Substitutions in a nanobody designed against ribosomal protein bS20

The target is small ribosomal subunit protein bS20 from the Terrabacteria group.

Target sequence: MTSKKSAQKAARVSQRKAQRNKSIHSSVKTAVTKARKLILQNDLDAAQEAVKQAVKALDKAAQKGVIHPNNAARRKSRLMKRLNQTLAASQRQEE

Starting nanobody, numbered sequentially along the chain: QGQLVESGGGLVQPGGSLRLSCADAGDGFSSYVMAWYRQAPGKERELVARIIVLDRTSYADFVKGRFTISRDNAKSTLYLQMNSLKPEDTAMYYCARIKMSRTVRRYWGQGTRVTVSA

Modelled complex:
């Protein structure tokens, strides 16, 4: 084992981890944005599925250490609160 | 989409407890919104508790922490645990599946009777 080969292997591993982390961040952003958009459009059955997928993405990102668990918990809580408020308002209008 | 069948009602003394069950015989848990409603004689049907995606729950103000809605998706069953029952809780209790796409549609069970009396 040489120190140059060890340094080159460490650089490749670090670059691969950074690319994975960027991909996880992008996936979270996409899932959360889709869920928020469907809530705003009042497509509430589809919004519930999208919220489920956003929560799954946030949990995965926290488990992989890409985002802090407290950040994930806050974003999930805010997303679920928005969904529940919109659902309640929609039921009130129909009632 | 299938038949909703409630059970677990009965006669209970004030302060007592009951657990209501609602079996969904069809594949109705494709809807994320389910609820318990109640109707006392001569009154309008009113929301008691609602459960939505990821089992987030909400309750009518009169519940005041006495009731708990939950579900078991593996058994396609919705539950209402009712504690500290009062005579004013006497009513027919209905399970509902709620579809919320273009309009709000409610699919009802036949109900289970709860009587709270000394």
């Amino acid at each position: 084992m040489t120190s140059k080969k060890s340094a080159q292997k460490a650089a490749r591993v670090s670059q691969r981890k950074a690319q994975r982390n960027k991909s996880i961040h992008s996936s979270v952003k996409t899932a959360v944005t889709k869920a928020r958009k469907l809530i705003l459009q009042n497509d509430l059955d589809a919004a519930q599925e999208a919220v489920k997928q956003a929560v799954k993405a946030l949990d995965k990102a926290a488990q992989k250490g890409v985002i802090h668990p407290n950040n994930a918990a806050r974003r999930k809580s805010r997303l679920m609160k928005r969904l529940n408020q919109t659902l309640a308002a929609s039921q009130r209008q129909e009632e | 989409q299938g038949q909703l069948v409630e059970s677990g009602g009965g006669l209970v003394q004030p302060g007592g407890s009951l657990r209501l069950s609602c079996a969904d015989a069809g594949d109705g848990f494709s809807s994320y919104v389910m609820a318990w409603y109640r109707q006392a004689p001569g009154k309008e049907r009113e929301l008691v508790a609602r459960i939505i995606v990821l089992d987030r729950t909400s309750y009518a103000d009169f519940v005041k922490g006495r009731f708990t809605i939950s579900r078991d998706n593996a058994k396609s069953t919705l539950y209402l645990q009712m504690n500290s029952l009062k005579p004013e809780d006497t009513a027919m209790y209905y399970c509902a599946r709620i579809k919320m796409s273009r309009t709000v549609r409610r699919y009802w069970g036949q109900g289970t009777r709860v009587t709270v009396s000394a």

Every structure and every change in binding described here is computed rather than measured.

In round 1, after a substitution of R to N at binder position 50, the predicted affinity is lower than that of the starting design, which serves as the first reference. R50, in CDR2, hydrogen bonds to target N84 and Q91 and rests against A88. Asparagine probably lacks the reach to keep those bonds and offers little nonpolar surface in exchange.

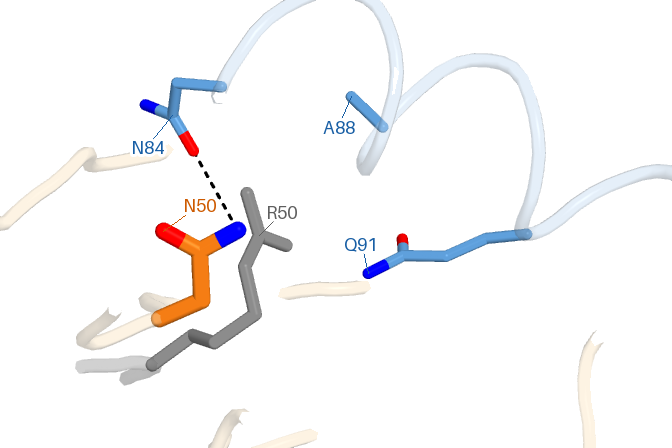
R to N at position 50, with the old side chain in gray, the new one in orange and target N84, A88 and Q91 in blue. In every panel, a dashed line is a polar contact in that particular model; only those that persist from model to model count as bonds in the text.

Round 2 swaps V to N at position 33 and V to S at position 53, which is expected to leave a much weaker binder. V33, in CDR1, only grazes target Q48, whereas V53, in CDR2, makes a backbone hydrogen bond to Q48 and packs against target Q48, K52 and M80. Loss of that packing is a plausible cause, although the two substitutions are not separated.

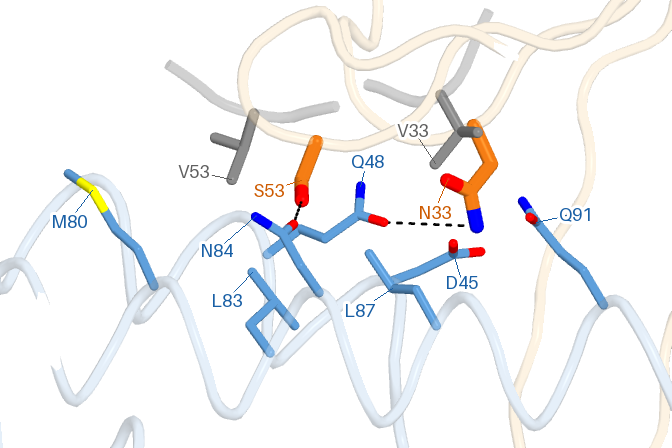
V to N at position 33 and V to S at position 53, near target Q48, M80 and L83.

According to the model, round 3, with V to L at position 53 and R to Y at position 56, decreases binding. Both original CDR2 residues lie against target M80. Leucine and a rigid aromatic ring may crowd this patch, but the variant cannot be placed reliably enough to tell.

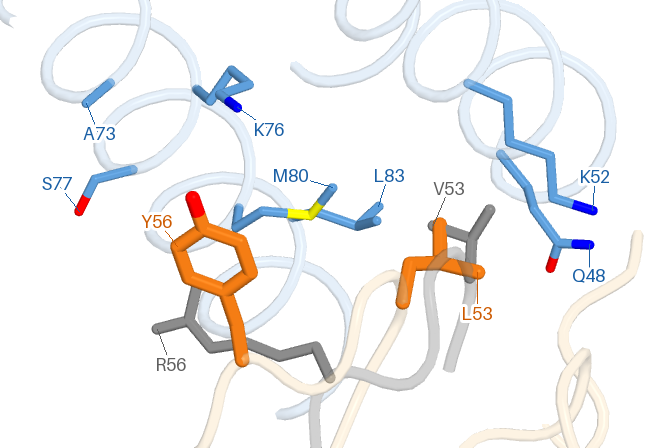
V to L at position 53 and R to Y at position 56, near target Q48, K52 and M80.

After M to N at position 100 and V to S at position 104 in round 4, the computed affinity is far lower. In the reference CDR3, M100 hydrogen bonds through its backbone to target D45 and packs against L87, S90 and Q91, while V104 contacts target E94. Both replacements are smaller and more polar, so they likely give up nonpolar contact along this target helix.

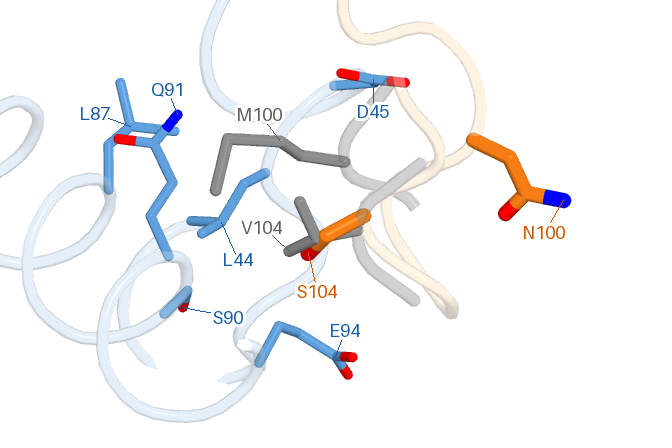
M to N at position 100 and V to S at position 104, overlaid on the reference pose beside target D45, L87 and E94.

Changing V to F at position 53 alone, in round 5, is predicted to make the nanobody a much weaker binder. Phenylalanine is also hydrophobic, so the result suggests a limit on size or shape in the space that valine fills between target Q48, K52 and M80.

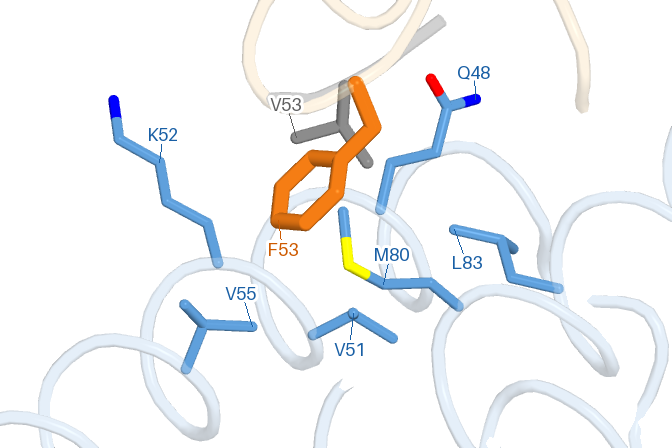
V to F at position 53, among target Q48, K52, M80 and L83.

In round 6, the model indicates that Y to L at position 32, together with K to N at position 99, decreases binding. Y32, in CDR1, lies against target Q48 and E49 and hydrogen bonds to E49, while K99, in CDR3, only brushes target D45. Leucine has no hydroxyl to offer the glutamate, which may explain the decline, though removing a positive charge near D45 could also matter.

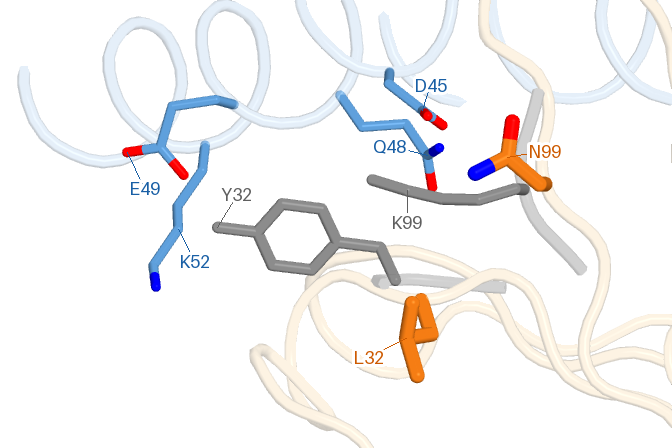
Y to L at position 32 and K to N at position 99, near target D45, Q48 and E49.

After V to T at position 53 in round 7, the predicted affinity is much lower. Threonine has nearly the shape of valine but replaces a methyl group with a hydroxyl. The likely cost is a polar group placed against target M80 and the aliphatic parts of Q48 and K52. Taken with round 5, this suggests that the site favors a side chain that is both compact and nonpolar.

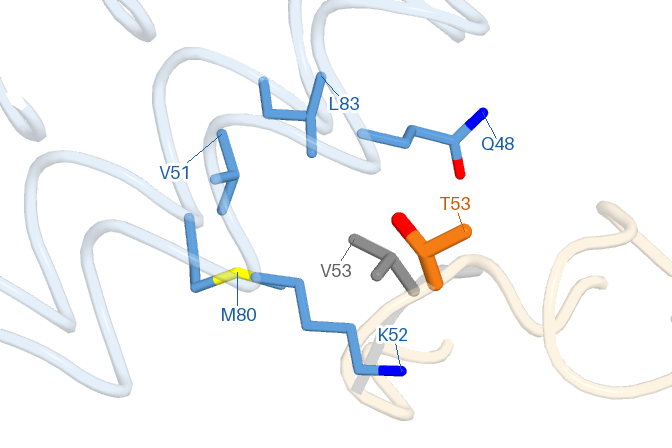
V to T at position 53, overlaid on the reference pose beside target Q48, K52 and M80.

Round 8 brings in I to P at position 52 and L to I at position 54, and is expected to leave a far weaker binder. In the reference CDR2, I52 packs against target L83, N84 and L87, and L54 against target K52, V55 and M80. Proline restricts the backbone and isoleucine branches closer to it than leucine, so either could distort this hydrophobic stretch.

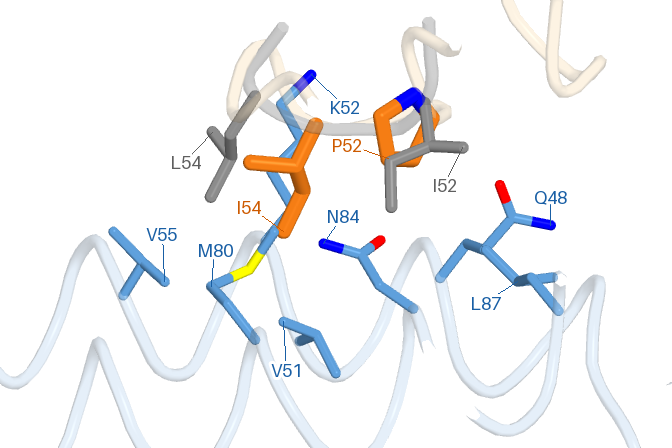
I to P at position 52 and L to I at position 54, near target V55, M80, N84 and L87.

According to the prediction for round 9, Y to F at position 32 with L to F at position 54 sharply decreases binding. The first substitution removes the hydroxyl suited to bonding with target E49, and the second puts a larger ring where leucine meets target K52, V55 and M80. The variant has no dependable bound structure, and either change could be responsible.

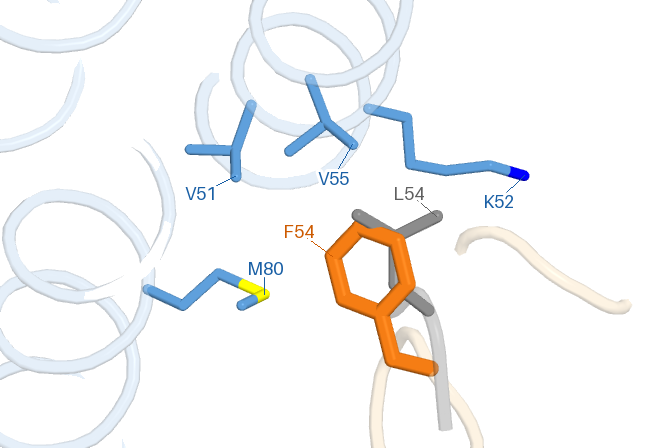
L to F at position 54, beside target K52, V55 and M80.

In round 10, after L to F at position 54 and V to I at position 104, the modelled affinity is lower. Phenylalanine again replaces the leucine beside target V55 and M80, while isoleucine enlarges the side chain next to target E94. The decline is milder than in round 9, so the accompanying substitution appears to matter. The starting design remains the reference.

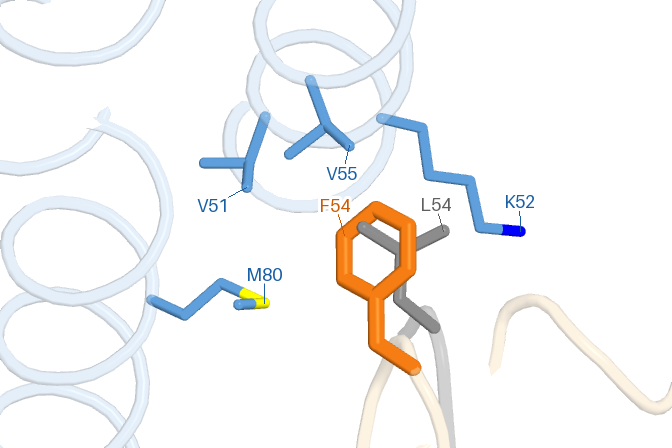
L to F at position 54, with target V51, K52, V55 and M80.

Swapping V to T at position 33 and R to L at position 56, in round 11, is predicted to give a stronger binder. T33 makes a hydrogen bond to target Q48, which valine scarcely reaches. L56 keeps the contact with target M80, and its uncharged side chain may suit methionine better than arginine does. Binder V53 loses its contact with target M80, and binder M100 its contact with target S90. Neither substitution can be credited alone, and both pass into the new reference.

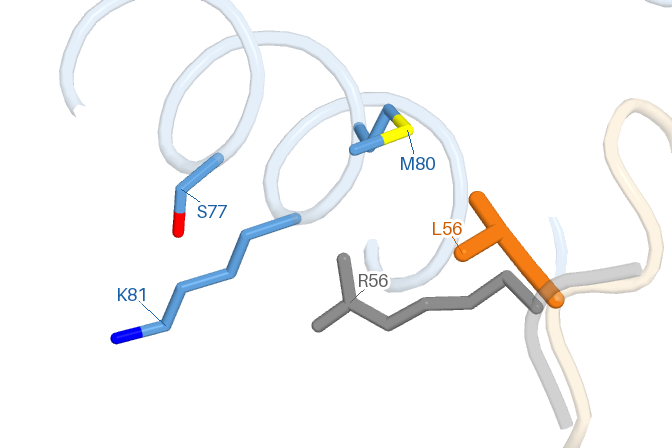
R to L at position 56, beside target S77, M80 and K81.

According to the model, R to L at position 50 with V to I at position 104 increases binding in round 12. In the current reference, R50 hydrogen bonds to target Q91, whereas L50 packs against target L87, A88 and Q91. I104 gives up valine's packing on target E94 and only skims S90 and Q91. Elsewhere, binder T57 gains a backbone hydrogen bond to target N84, and target Q91 gains packing from binder I98 and a hydrogen bond from binder R106. Leucine plausibly supplies nonpolar surface that asparagine lacks in round 1, though its effect is not isolated. Both substitutions are carried forward.

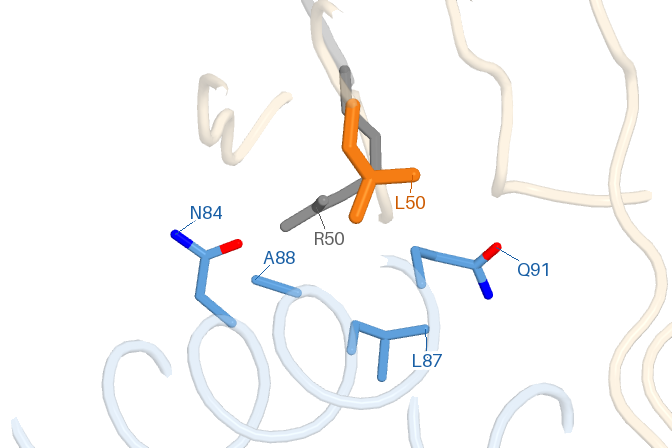
R to L at position 50, beside target N84, L87, A88 and Q91.

After S to N at position 58 and I to Y at position 98 in round 13, the computed affinity is far lower. N58, in CDR2, stays at the fringe of target N84 and A88, and Y98, in CDR3, packs against target Q91 as isoleucine does. Binder L50 loses its contact with Q91, while binder I104 gains one with target S90 and binder R106 bonds to the Q91 backbone. These modest shifts do not explain so large a decline.

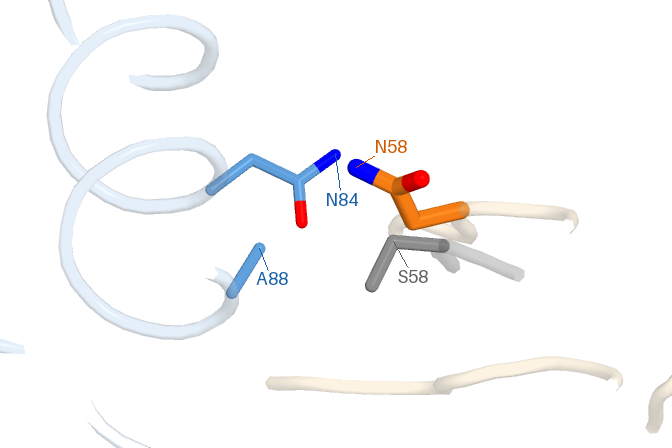
S to N at position 58, beside target N84 and A88.

Round 14 swaps Y to R at position 32 and I to L at position 98, which is expected to leave a much weaker binder. Arginine could in principle pair with target E49, but it may not reproduce the flat contact of tyrosine with Q48 and E49. Leucine also reshapes the side chain against target Q91. The new contacts are too uncertain to distinguish these effects.

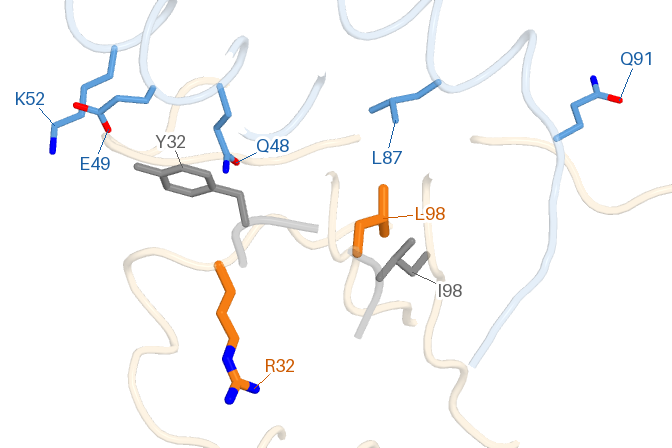
Y to R at position 32 and I to L at position 98, near target Q48, E49 and Q91.

In round 15, the model indicates that I to Q at position 98 increases binding. Where isoleucine only packs against target Q91, glutamine forms a hydrogen bond, probably because the two amides offer complementary donors and acceptors. Binder framework residue L47 also comes into contact with Q91, and binder I104 now packs against target S90 and E94, while binder R106 loses its contact with E94. This variant becomes the reference.

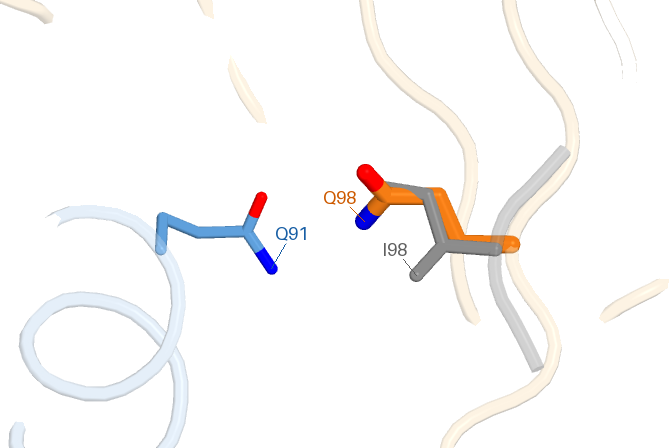
I to Q at position 98, beside target Q91.

After T to L at position 33 and I to N at position 104 in round 16, the predicted affinity is much lower. Leucine cannot make the side-chain hydrogen bond that T33 forms with target Q48, and asparagine offers less nonpolar surface than I104 presents to target S90 and E94. Either loss may contribute.

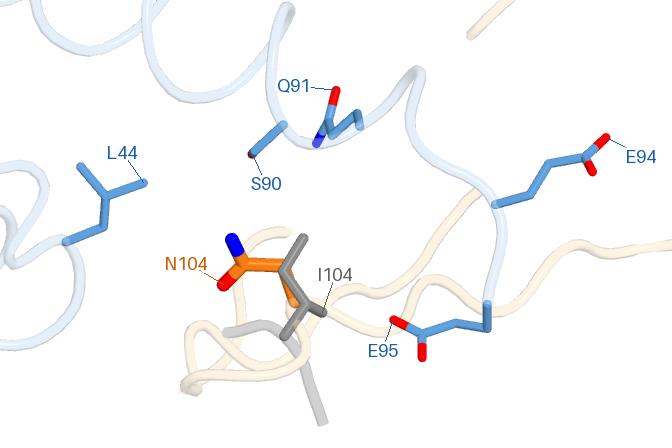
I to N at position 104, near target S90, Q91 and E94.

Introducing L to F at position 54 and Q to I at position 98, in round 17, is predicted to make a far weaker binder. The second substitution reverses round 15 and removes the amide that bonds to target Q91. The first again puts a ring beside target K52, V55 and M80. Every variant carrying F54 fares worse, which suggests a poor fit, although it is never tested alone.

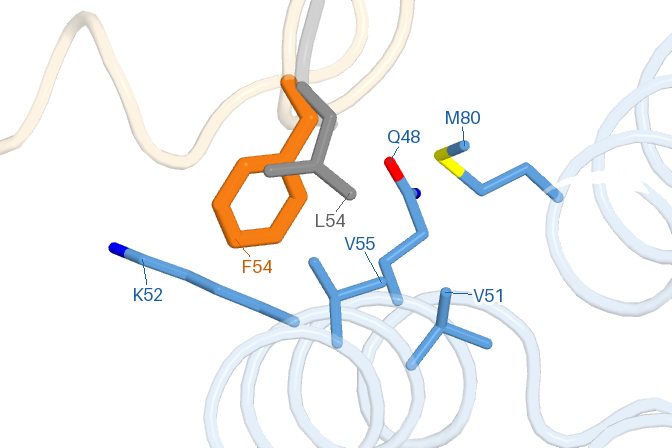
L to F at position 54, overlaid on the reference pose beside target K52, V55 and M80.

According to the calculation for round 18, L to V at position 54 with K to H at position 99 greatly decreases binding. Valine may be too short to span target K52, V55 and M80 as leucine does. Binder K99 has only marginal contact with target D45, but a mostly uncharged histidine could weaken any attraction between them.

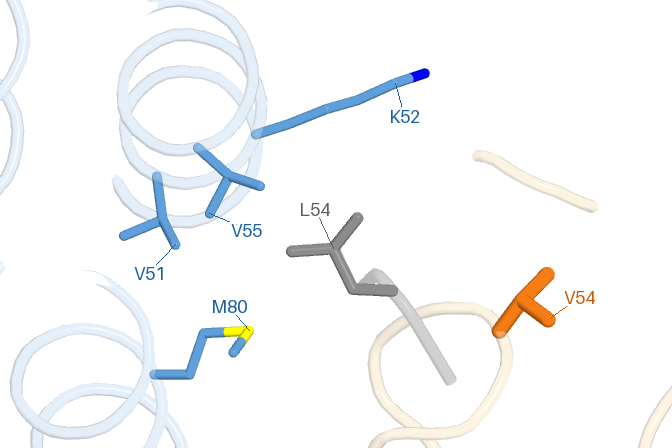
L to V at position 54, overlaid on the reference pose with target V51, K52, V55 and M80.

In round 19, after L to F at position 50 and S to I at position 58, the modelled affinity is far lower. F50 keeps leucine's contacts with target L87 and Q91, and I58 packs against target N84 and A88, which serine hardly reaches. However, binder L47 loses contact with target Q91, and binder I52 with target N84. The added bulk may therefore displace neighbors that are already well seated.

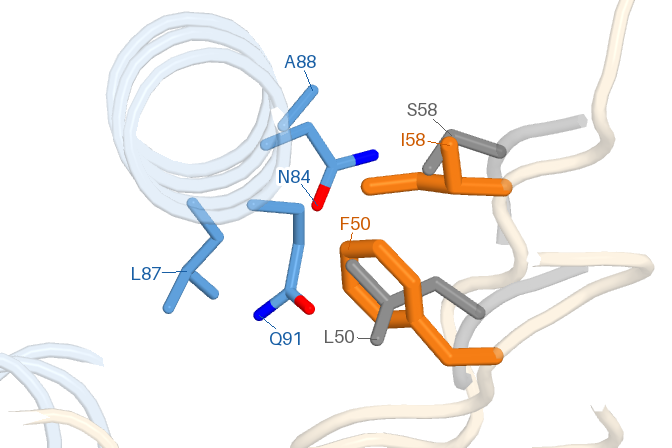
L to F at position 50 and S to I at position 58, beside target N84, L87, A88 and Q91.

The best design overall is the reference from round 15, which is predicted to bind far better than the starting nanobody. It carries V to T at position 33, R to L at position 50, R to L at position 56, I to Q at position 98 and V to I at position 104.

Final sequence: QGQLVESGGGLVQPGGSLRLSCADAGDGFSSYTMAWYRQAPGKERELVALIIVLDLTSYADFVKGRFTISRDNAKSTLYLQMNSLKPEDTAMYYCARQKMSRTIRRYWGQGTRVTVSA

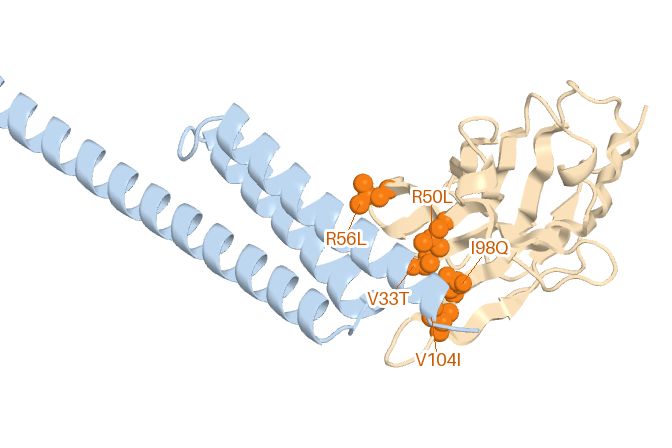
The whole final complex, with the target in pale blue, the binder in pale orange and the side chains that differ from the start as orange spheres.

Against this target, the predictions favor a CDR2 with aliphatic side chains of moderate size. Binder L50, I52, V53, L54 and L56 cover a helical surface that includes target K52, V55, M80, L83 and L87. The evidence is most direct at position 53, where valine is strongly preferred over both a larger ring and a polar residue of similar shape. In CDR3, the predictions favor keeping M100, which bonds through its backbone to target L44 and D45 and packs against L44 and L87, along with a nonpolar residue at position 104 beside target S90 and E94.

Around this patch, the predictions favor hydrogen-bonding side chains matched to polar partners: binder Y32 for target E49, binder T33 for target Q48 and binder Q98 for target Q91, which also bonds to binder Y37 and R106. They disfavor aromatic bulk at binder positions 50, 53, 54 and 98, proline at 52, and small polar residues at 50, 53, 100 and 104. Most of these preferences are inferred from paired substitutions, and only positions 50, 53 and 98 are ever changed alone.